The binder covers a patch of Monkeypox virus profilin made of strands, their neighboring loops and part of a helix. It is a 74-residue minibinder. All structures and binding outcomes here come from computation, not measurement.

Target sequence: MAEWHKIIEDISKNNKFEDAAIVDYKTTKNVLAAIPNRTFAKINPGEVIPLITNHNILKPLIGQKFCIVYTNSLMDENTYAMELLTGYAPVSPIVIARTHTALIFLMGKPTTSRRDVYRTCRDHATRVRATGN

Starting binder: MRSYKDRAREAYAEEKEKNPEGNLDNFREIIKKFEEIIEEDDKLSEEEKKEQKKELQELLAEFEKEDKEEKEKQ

Predicted starting complex, target first:
């Protein structure tokens, strides 16, 4: 079993990031861990389903707020990442990375580079994948 | 994959449908971010990057005109 809360804790200690959550996509589609009292903690199963089933999704709801997809390789087994911007102020970078069982959502602050958000989110997913999760 | 202009246009159209007031400041920020993304896109030649940025600025101008006309009707 992956230690989802430790990933969120590590992310929370880094001041480059604004929000994070880890959400199951295989069974319940419930939030497994999240930064409390932030937008991603409110992600619901109805928001998860289109992310994994609609390969042309452009404007998903994430925590009941619209985001804008500009790169989608979420279901690709080599890349397993989707890159987005918030559709609301302040415009901020978001990456979703897919493990074998969960989606890791990471939002940077508006000034955080898209590369830093991508690398951090995908690296966490890669480490989790190595454990079979 | 759709051009950056097409992606931006579709995102703006959906936003206007759900929030008729529109937030043009958000759209300006989205355009700025897309211009940064275009510059980093290794699959585009320098000429293609210039053309796509130009298309985004033309699109922004179009929406700024629409916003002005809409507010003058109120």
């Amino acid at each position: 079993m992956a230690e989802w809360h430790k990933i969120i804790e590590d992310i929370s200690k880094n001041n480059k990031f604004e929000d994070a959550a880890i959400v199951d996509y295989k069974t319940t589609k419930n939030v497994l861990a999240a930064i409390p009292n932030r937008t991603f903690a409110k992600i619901n199963p109805g928001e998860v389903i289109p992310l994994i089933t609609n390969h042309n999704i452009l404007k998903p709801l994430i925590g009941q707020k619209f985001c804008i997809v500009y790169t989608n390789s979420l279901m690709d087994e080599n890349t397993y990442a989707m890159e987005l911007l918030t559709g609301y102020a302040p415009v901020s970078p978001i990456v979703i990375a897919r493990t074998h069982t969960a989606l890791i959502f990471l939002m940077g602050k508006p000034t955080t580079s898209r590369r830093d958000v991508y690398r951090t989110c995908r690296d966490h997913a890669t480490r989790v994948r190595a454990t079979g999760n | 994959m759709r051009s950056y202009k097409d992606r931006a246009r579709e995102a703006y159209a959906e936003e206007k449908e759900k929030n008729p007031e529109g937030n043009l400041d958000n759209f300006r920020e989205i355009i700025k971010k897309f211009e940064e993304i275009i510059e980093e896109d290794d699959k585009l030649s320098e000429e293609e990057k210039k053309e796509q940025k130009k298309e985004l600025q033309e699109l922004l101008a179009e929406f700024e005109k629409e916003d002005k006309e809409e507010k003058e009707k109120q």

Each mutant is made from the template, the best design so far, and compared with it. Residues belong to the binder unless marked as the target's.

## Mutant 1

The starting binder has no reliable pose, so the contacts of loop residue R2 are unknown. If we swap R to P at position 2, does the binder hold on any differently?

Result: Yes, it is predicted to hold slightly better, and becomes the template. P2 makes no lasting contact that would explain the gain.

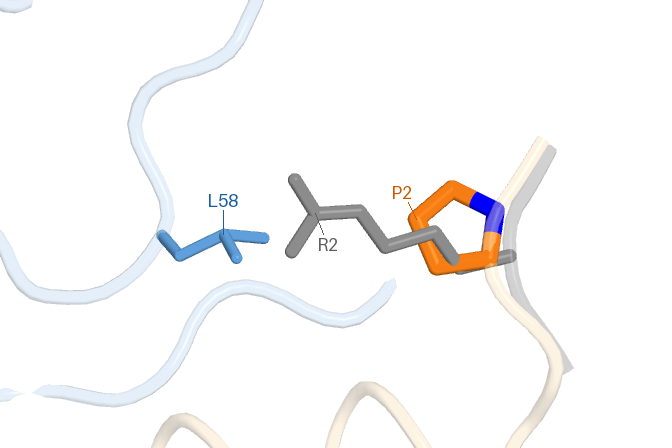
R to P at position 2 near target L58, with the old side chain gray, the new one orange and target residues blue. Throughout, dashed lines are the polar contacts of just the one model drawn; the text counts only contacts that most of the models share.

## Mutant 2

K18, in helix 1, has no stable target contact. Is K to I at position 18 likely to strengthen binding?

Result: No, it is predicted to be neutral, and the template stays. I18 also lacks a partner, which probably makes its chemistry unimportant.

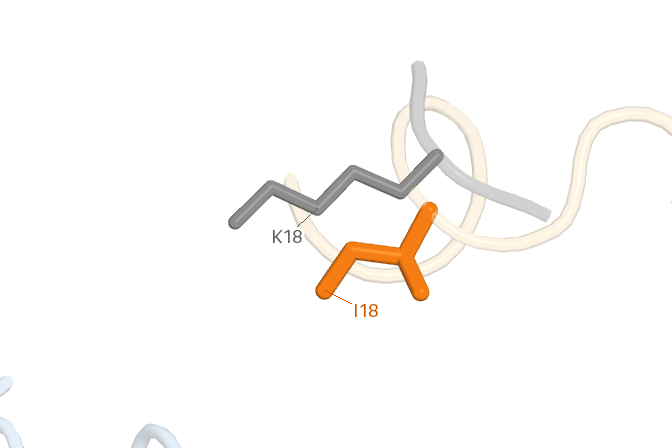
K to I at position 18, with the old binder overlaid on the new pose and no target residue close enough to draw.

## Mutant 3

In helix 1, R7 hydrogen-bonds to the backbone of target Y70, while A13 has no regular partner. Are R to I at position 7 and A to E at position 13 expected to enhance or reduce affinity?

Result: They are expected to do neither, and are dropped. I7 rests against target I68 and Y70, perhaps offsetting the lost bond.

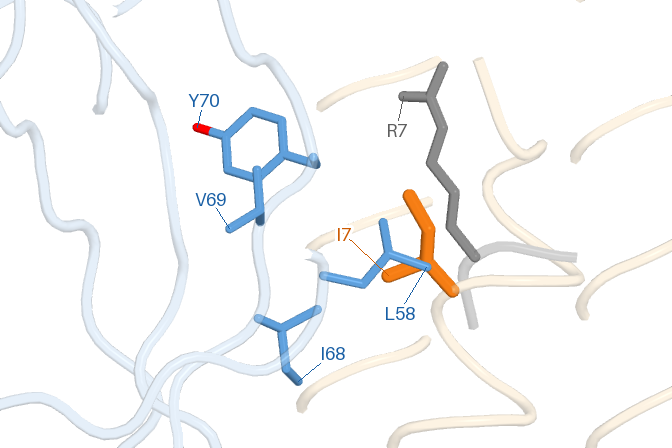
R to I at position 7, with target L58, I68, V69 and Y70.

## Mutant 4

I30, in helix 2, touches target I68 and V91; E72, in helix 3, has no lasting contact. Is binding preserved with I to L at position 30 and E to A at position 72?

Result: Predicted binding is preserved and improved, so both mutations join the template. L30 keeps the same partners and A72 gains none, leaving the cause unclear.

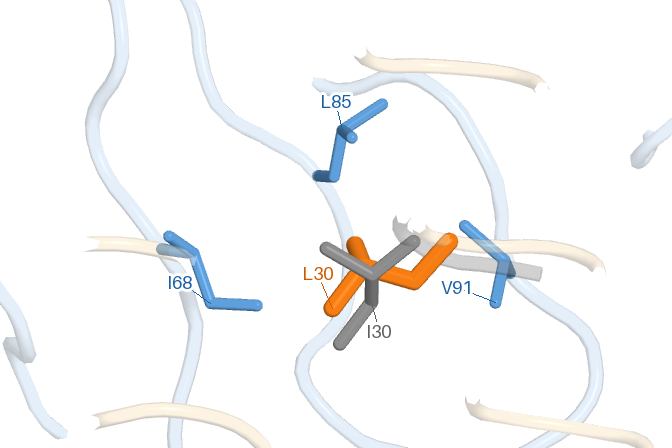
I to L at position 30, with target I68, L85 and V91.

## Mutant 5

R7 bonds to the backbone of target Y70, and L30 meets target I68 and V91. In which direction do R to K at position 7 and L to I at position 30 push binding?

Result: Nowhere; predicted binding stays put, as does the template. K7 trades the bond for packing against target L58 and Y70, and I30 keeps L30's partners. These similar side chains may fill similar roles.

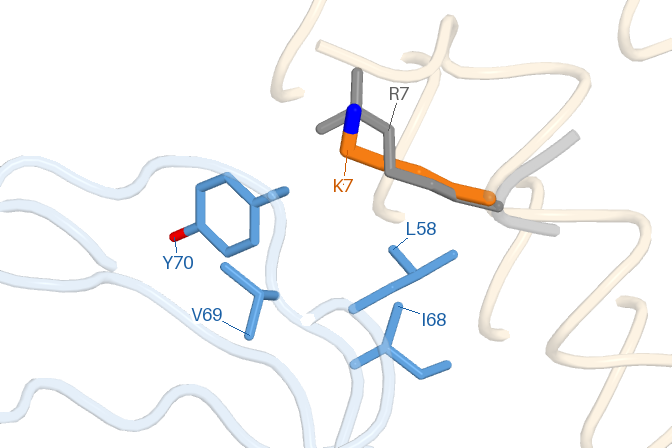
R to K at position 7, with target L58 and Y70.

## Mutant 6

K18 grazes target F66, and N26, in helix 2, touches target A89. If we swap K to Q at position 18 and N to F at position 26, does the hold change?

Result: Yes, the predicted hold is far better, and both mutations are kept. Q18 has no stable contact, but F26 spreads across target G87, Y88, A89 and V91. Its broad nonpolar ring probably covers this loop better than a small amide can.

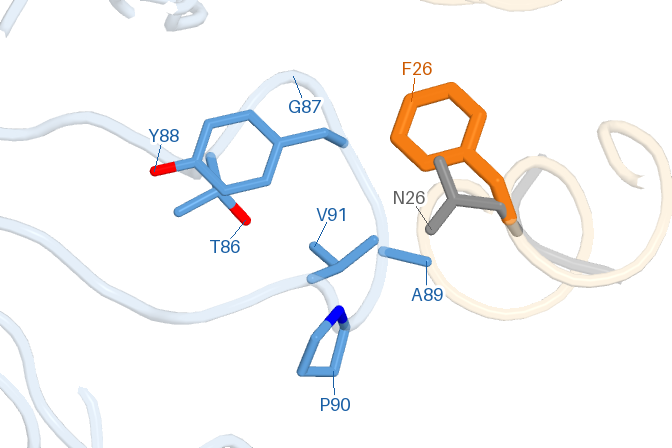
N to F at position 26, with target T86 through V91.

## Mutant 7

K33, in helix 2, lies against target L85 and V91 and bonds to the backbone of target P110. Is K to N at position 33 likely to strengthen binding?

Result: Yes, predicted binding improves, making this the template. N33 keeps the packing but loses the bond. A new salt bridge from E36 to target R114 may account for the gain.

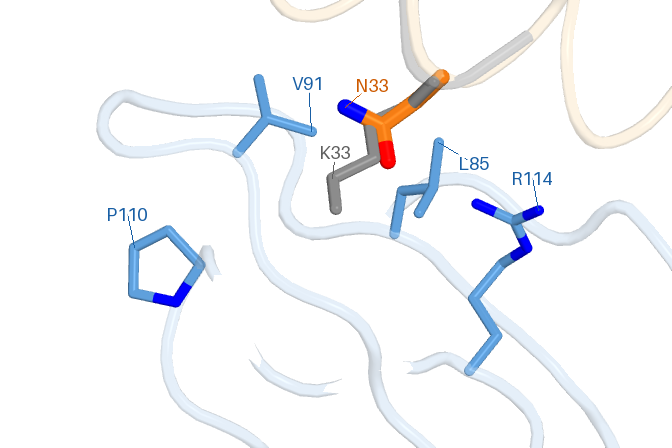
K to N at position 33, with target L85, V91, P110 and R114.

## Mutant 8

E14, in helix 1, forms a salt bridge with target K59 and touches target F66; N33 meets target L85 and V91. Are E to Y at position 14 and N to D at position 33 expected to enhance or reduce affinity?

Result: They are expected to reduce it greatly, and are dropped. Y14 still touches target F66, but neither it nor E10 bridges to target K59, and D33 leaves target L85. Lost charge pairing or lost packing could be responsible.

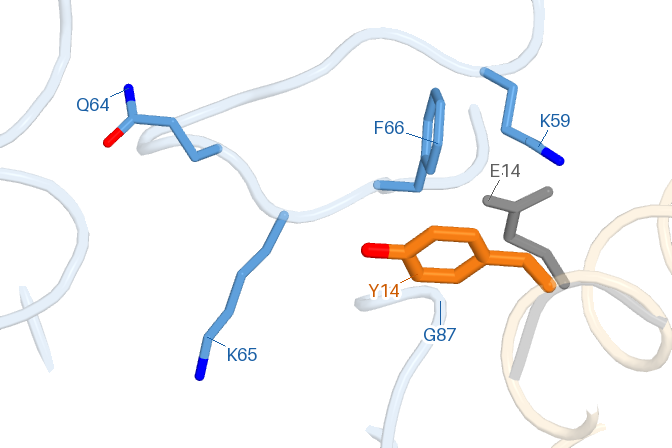
E to Y at position 14, with target K59 and F66.

## Mutant 9

F26 covers target G87, Y88, A89 and V91. Is binding preserved with F to N at position 26?

Result: No, predicted binding is greatly reduced, so F26 stays. N26 packs only against target A89, though it bonds to the backbone of target V91. This lone reversal points to the ring as the main gain in mutant 6.

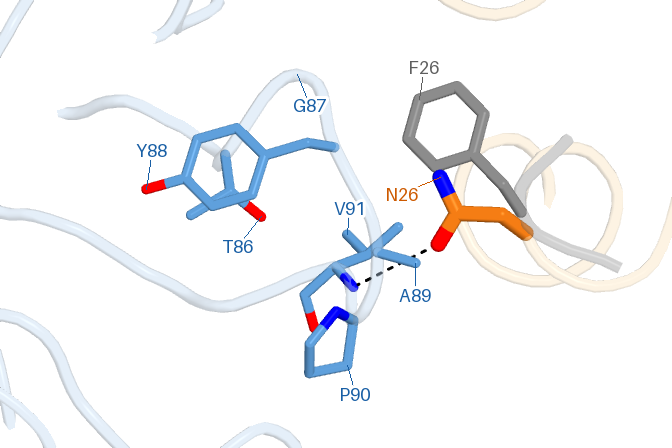
F to N at position 26, with target T86 through V91.

## Mutant 10

E29, in helix 2, touches target V91 and bonds to its backbone. In which direction does E to Q at position 29 push binding?

Result: Slightly upward in the prediction, and Q29 joins the template. It keeps both contacts, while M1 gains target L58 and V69. A neutral amide may sit more easily than a charge beside valine.

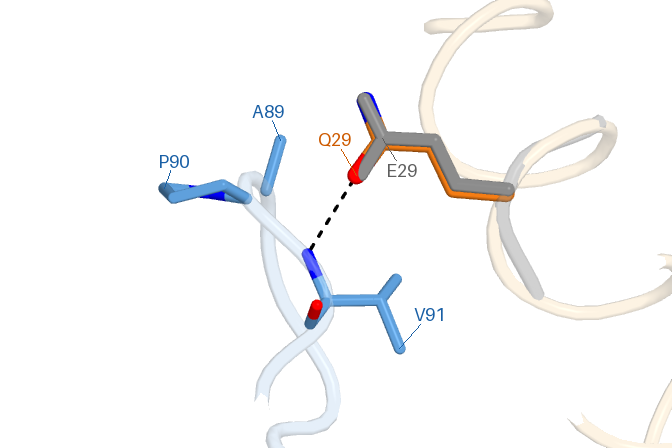
E to Q at position 29, with target A89, P90 and V91.

## Mutant 11

E10, in helix 1, forms a salt bridge with target K59, and F26 covers the target loop around Y88. If we swap E to Q at position 10 and F to N at position 26, does the hold change?

Result: Yes, the predicted hold is far weaker, and the template stays. Q10 trades the bridge for contact with target L58, and N26 reaches only target A89. Given mutant 9, losing the ring could suffice.

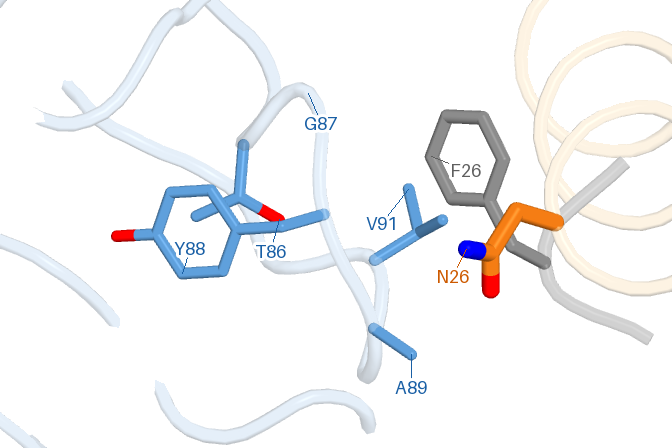
F to N at position 26, with target G87, Y88, A89 and V91.

## Mutant 12

P2 now rests on target L58. Is P to V at position 2 likely to strengthen binding?

Result: No, it is predicted to be neutral, so P2 stays. V2 touches the same leucine, suggesting that either small nonpolar residue serves.

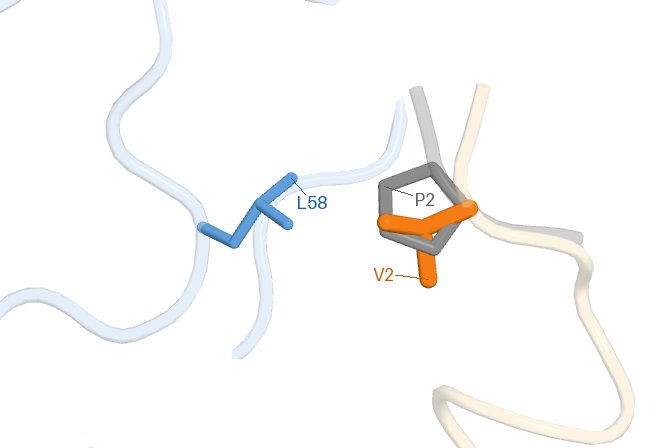
P to V at position 2, with target L58.

## Mutant 13

E15, in helix 1, brushes target G87 and Y88, and Q29 bonds to the backbone of target V91. Are E to R at position 15 and Q to M at position 29 expected to enhance or reduce affinity?

Result: They are expected to reduce it sharply, and neither is kept. R15 only skims the loop, while M29 touches target V91 without the bond. That loss may matter, but the mutations' effects cannot be separated.

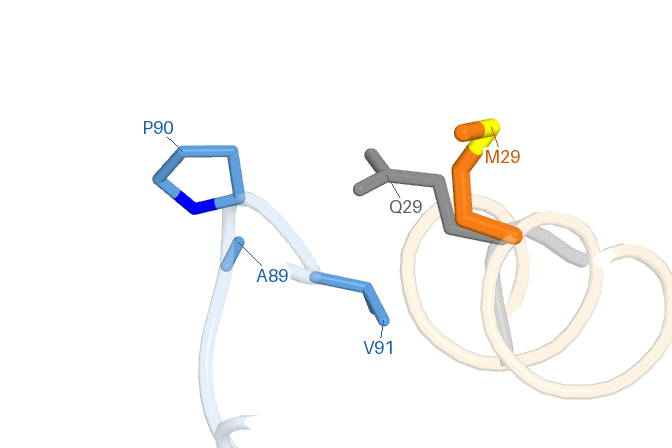
Q to M at position 29, with target A89, P90 and V91.

## Mutant 14

F34, in helix 2, sits against target I68 and L85. Is binding preserved with F to Y at position 34?

Result: No, predicted binding is reduced, so F34 stays. Y34 loses target I68, and E10 loses its salt bridge. The added hydroxyl probably suits this nonpolar patch poorly.

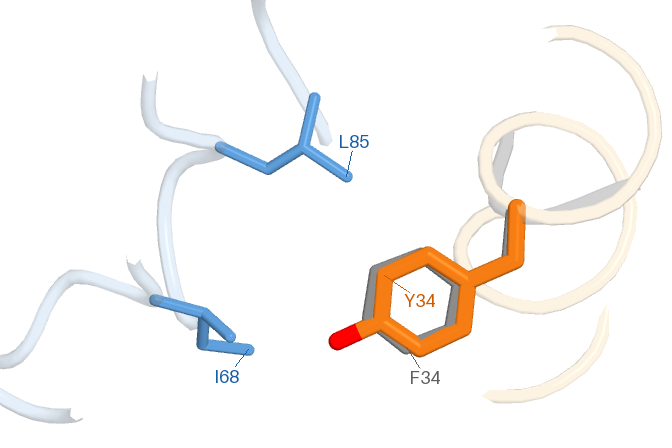
F to Y at position 34, with target I68 and L85.

## Mutant 15

F26 lies on the target loop around Y88, and N33 on target L85 and V91. In which direction do F to N at position 26 and N to M at position 33 push binding?

Result: Steeply downward in the prediction, so the template stays. M33 adds contact with target R114, but N26 again covers less of the loop. Methionine apparently cannot make up for the missing ring.

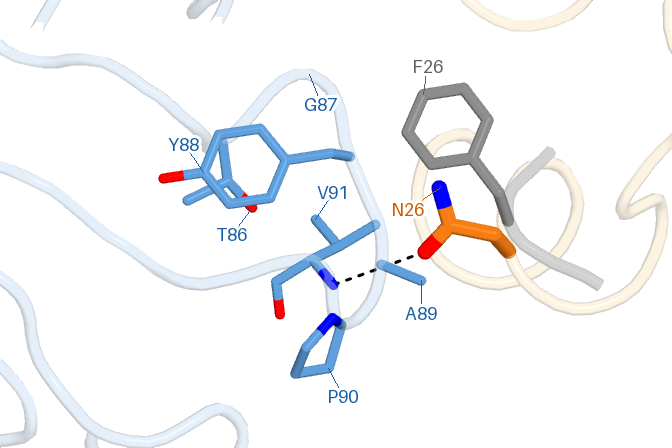
F to N at position 26, with target T86 through V91.

## Mutant 16

E15 lightly contacts target G87 and Y88. If we swap E to I at position 15, does the binder hold on any differently?

Result: Yes, its predicted hold weakens, so E15 stays. I15 settles against target G87, but R7 loses its backbone bond to target V69 and E10 its salt bridge, perhaps because helix 1 shifts.

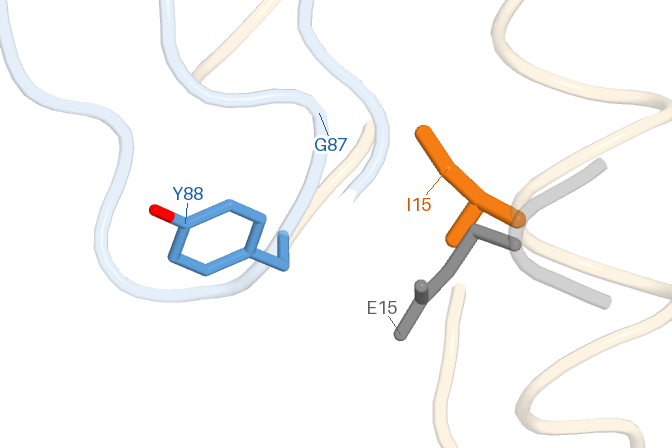
E to I at position 15, with target G87 and Y88.

## Mutant 17

N23, in helix 2, has no stable partner, while N33 touches target L85 and V91. Are N to A at position 23 and N to K at position 33 likely to strengthen binding?

Result: Yes, predicted binding improves, and both are kept. K33 loses target V91 but regains the backbone bond to target P110. Since the opposite swap helps in mutant 7, the gain may depend on context or on A23, which lacks a partner but could steady the helix.

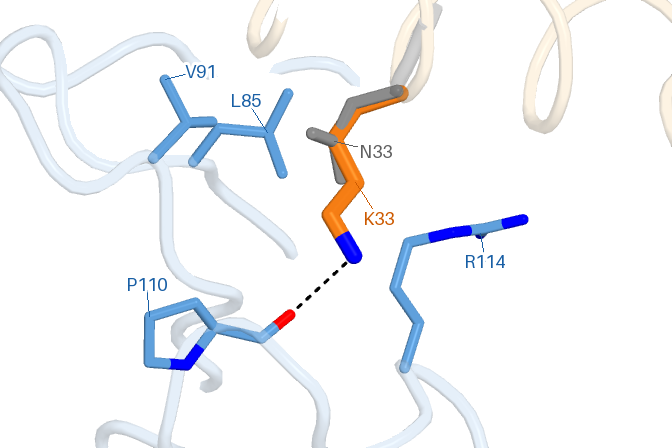
N to K at position 33, with target L85, V91, P110 and R114.

## Mutant 18

F26 spans target G87, Y88, A89 and V91. Is binding preserved with F to H at position 26?

Result: No, predicted binding falls sharply, so F26 stays. H26 keeps those partners and adds bonds to the backbone of target T86, G87 and Y88. These may not repay the cost of stripping water from a polar ring.

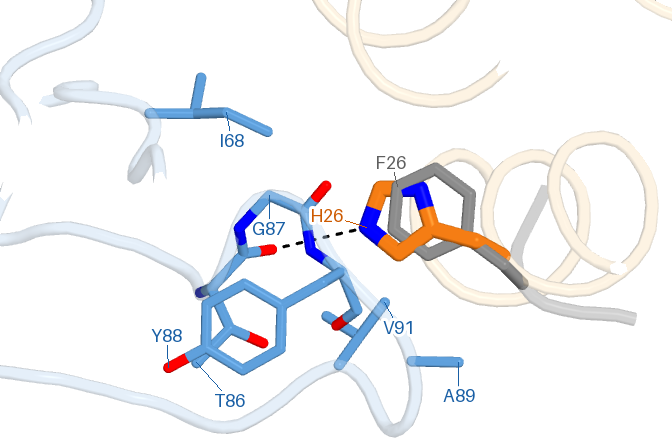
F to H at position 26, with target T86, G87, Y88, A89 and V91.

## Mutant 19

I37, in helix 2, nestles against target Y70, L85 and R114. In which direction does I to F at position 37 push binding?

Result: Far downward in the prediction, so I37 stays. F37 has the same partners, but R7 loses its bond to target V69, E10 its salt bridge, and F26 its contact with target A89. The bulkier ring may disturb how the binder sits.

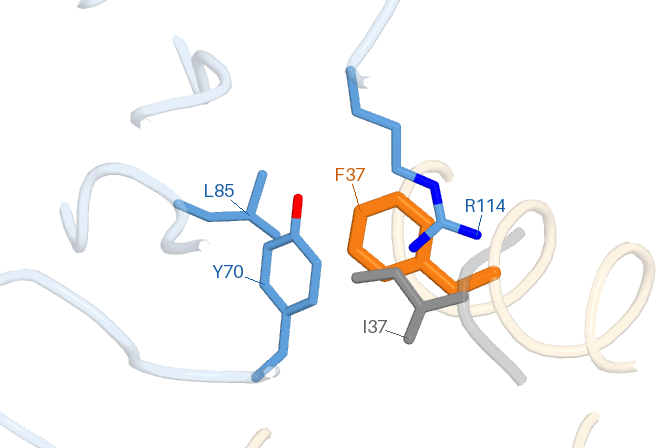
I to F at position 37, with target Y70, L85 and R114.

## What the target wants

Mutant 17 is the best design, with a confidently modelled interface and far better predicted binding than the start. It carries the new residues P2, Q18, A23, F26, Q29, L30 and A72.

Final binder: MPSYKDRAREAYAEEKEQNPEGALDFFRQLIKKFEEIIEEDDKLSEEEKKEQKKELQELLAEFEKEDKEEKAKQ

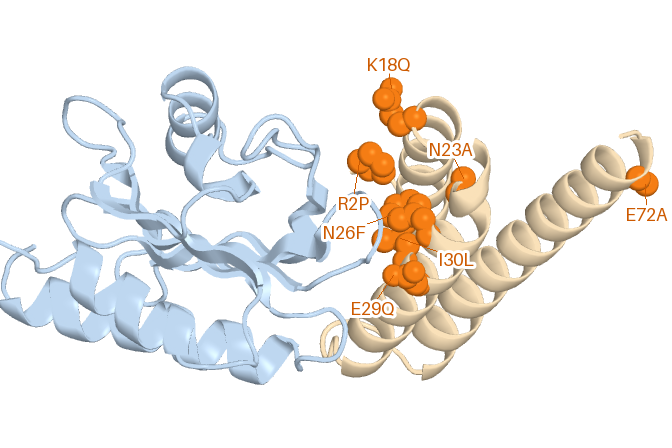
The final complex, with the target pale blue, the binder pale orange and side chains that differ from the start as orange spheres.

The predictions favor a nonpolar face on helix 2, above all phenylalanine at position 26 over the target loop from G87 to V91. L30, F34 and I37 cover target I68, Y70 and L85.

Around this core, the favored design bonds to the target backbone through R7, Q29 and K33, although position 7 tolerates other residues and asparagine also serves at 33. Acidic side chains meet the target's positive charges: E10 pairs with target K59, and E36 and E40 with target R114.

The predictions argue against asparagine or histidine at 26, tyrosine at 34, phenylalanine at 37 and isoleucine at 15. They favor a nonpolar core of the right size over extra bulk or hydrogen bonds within it.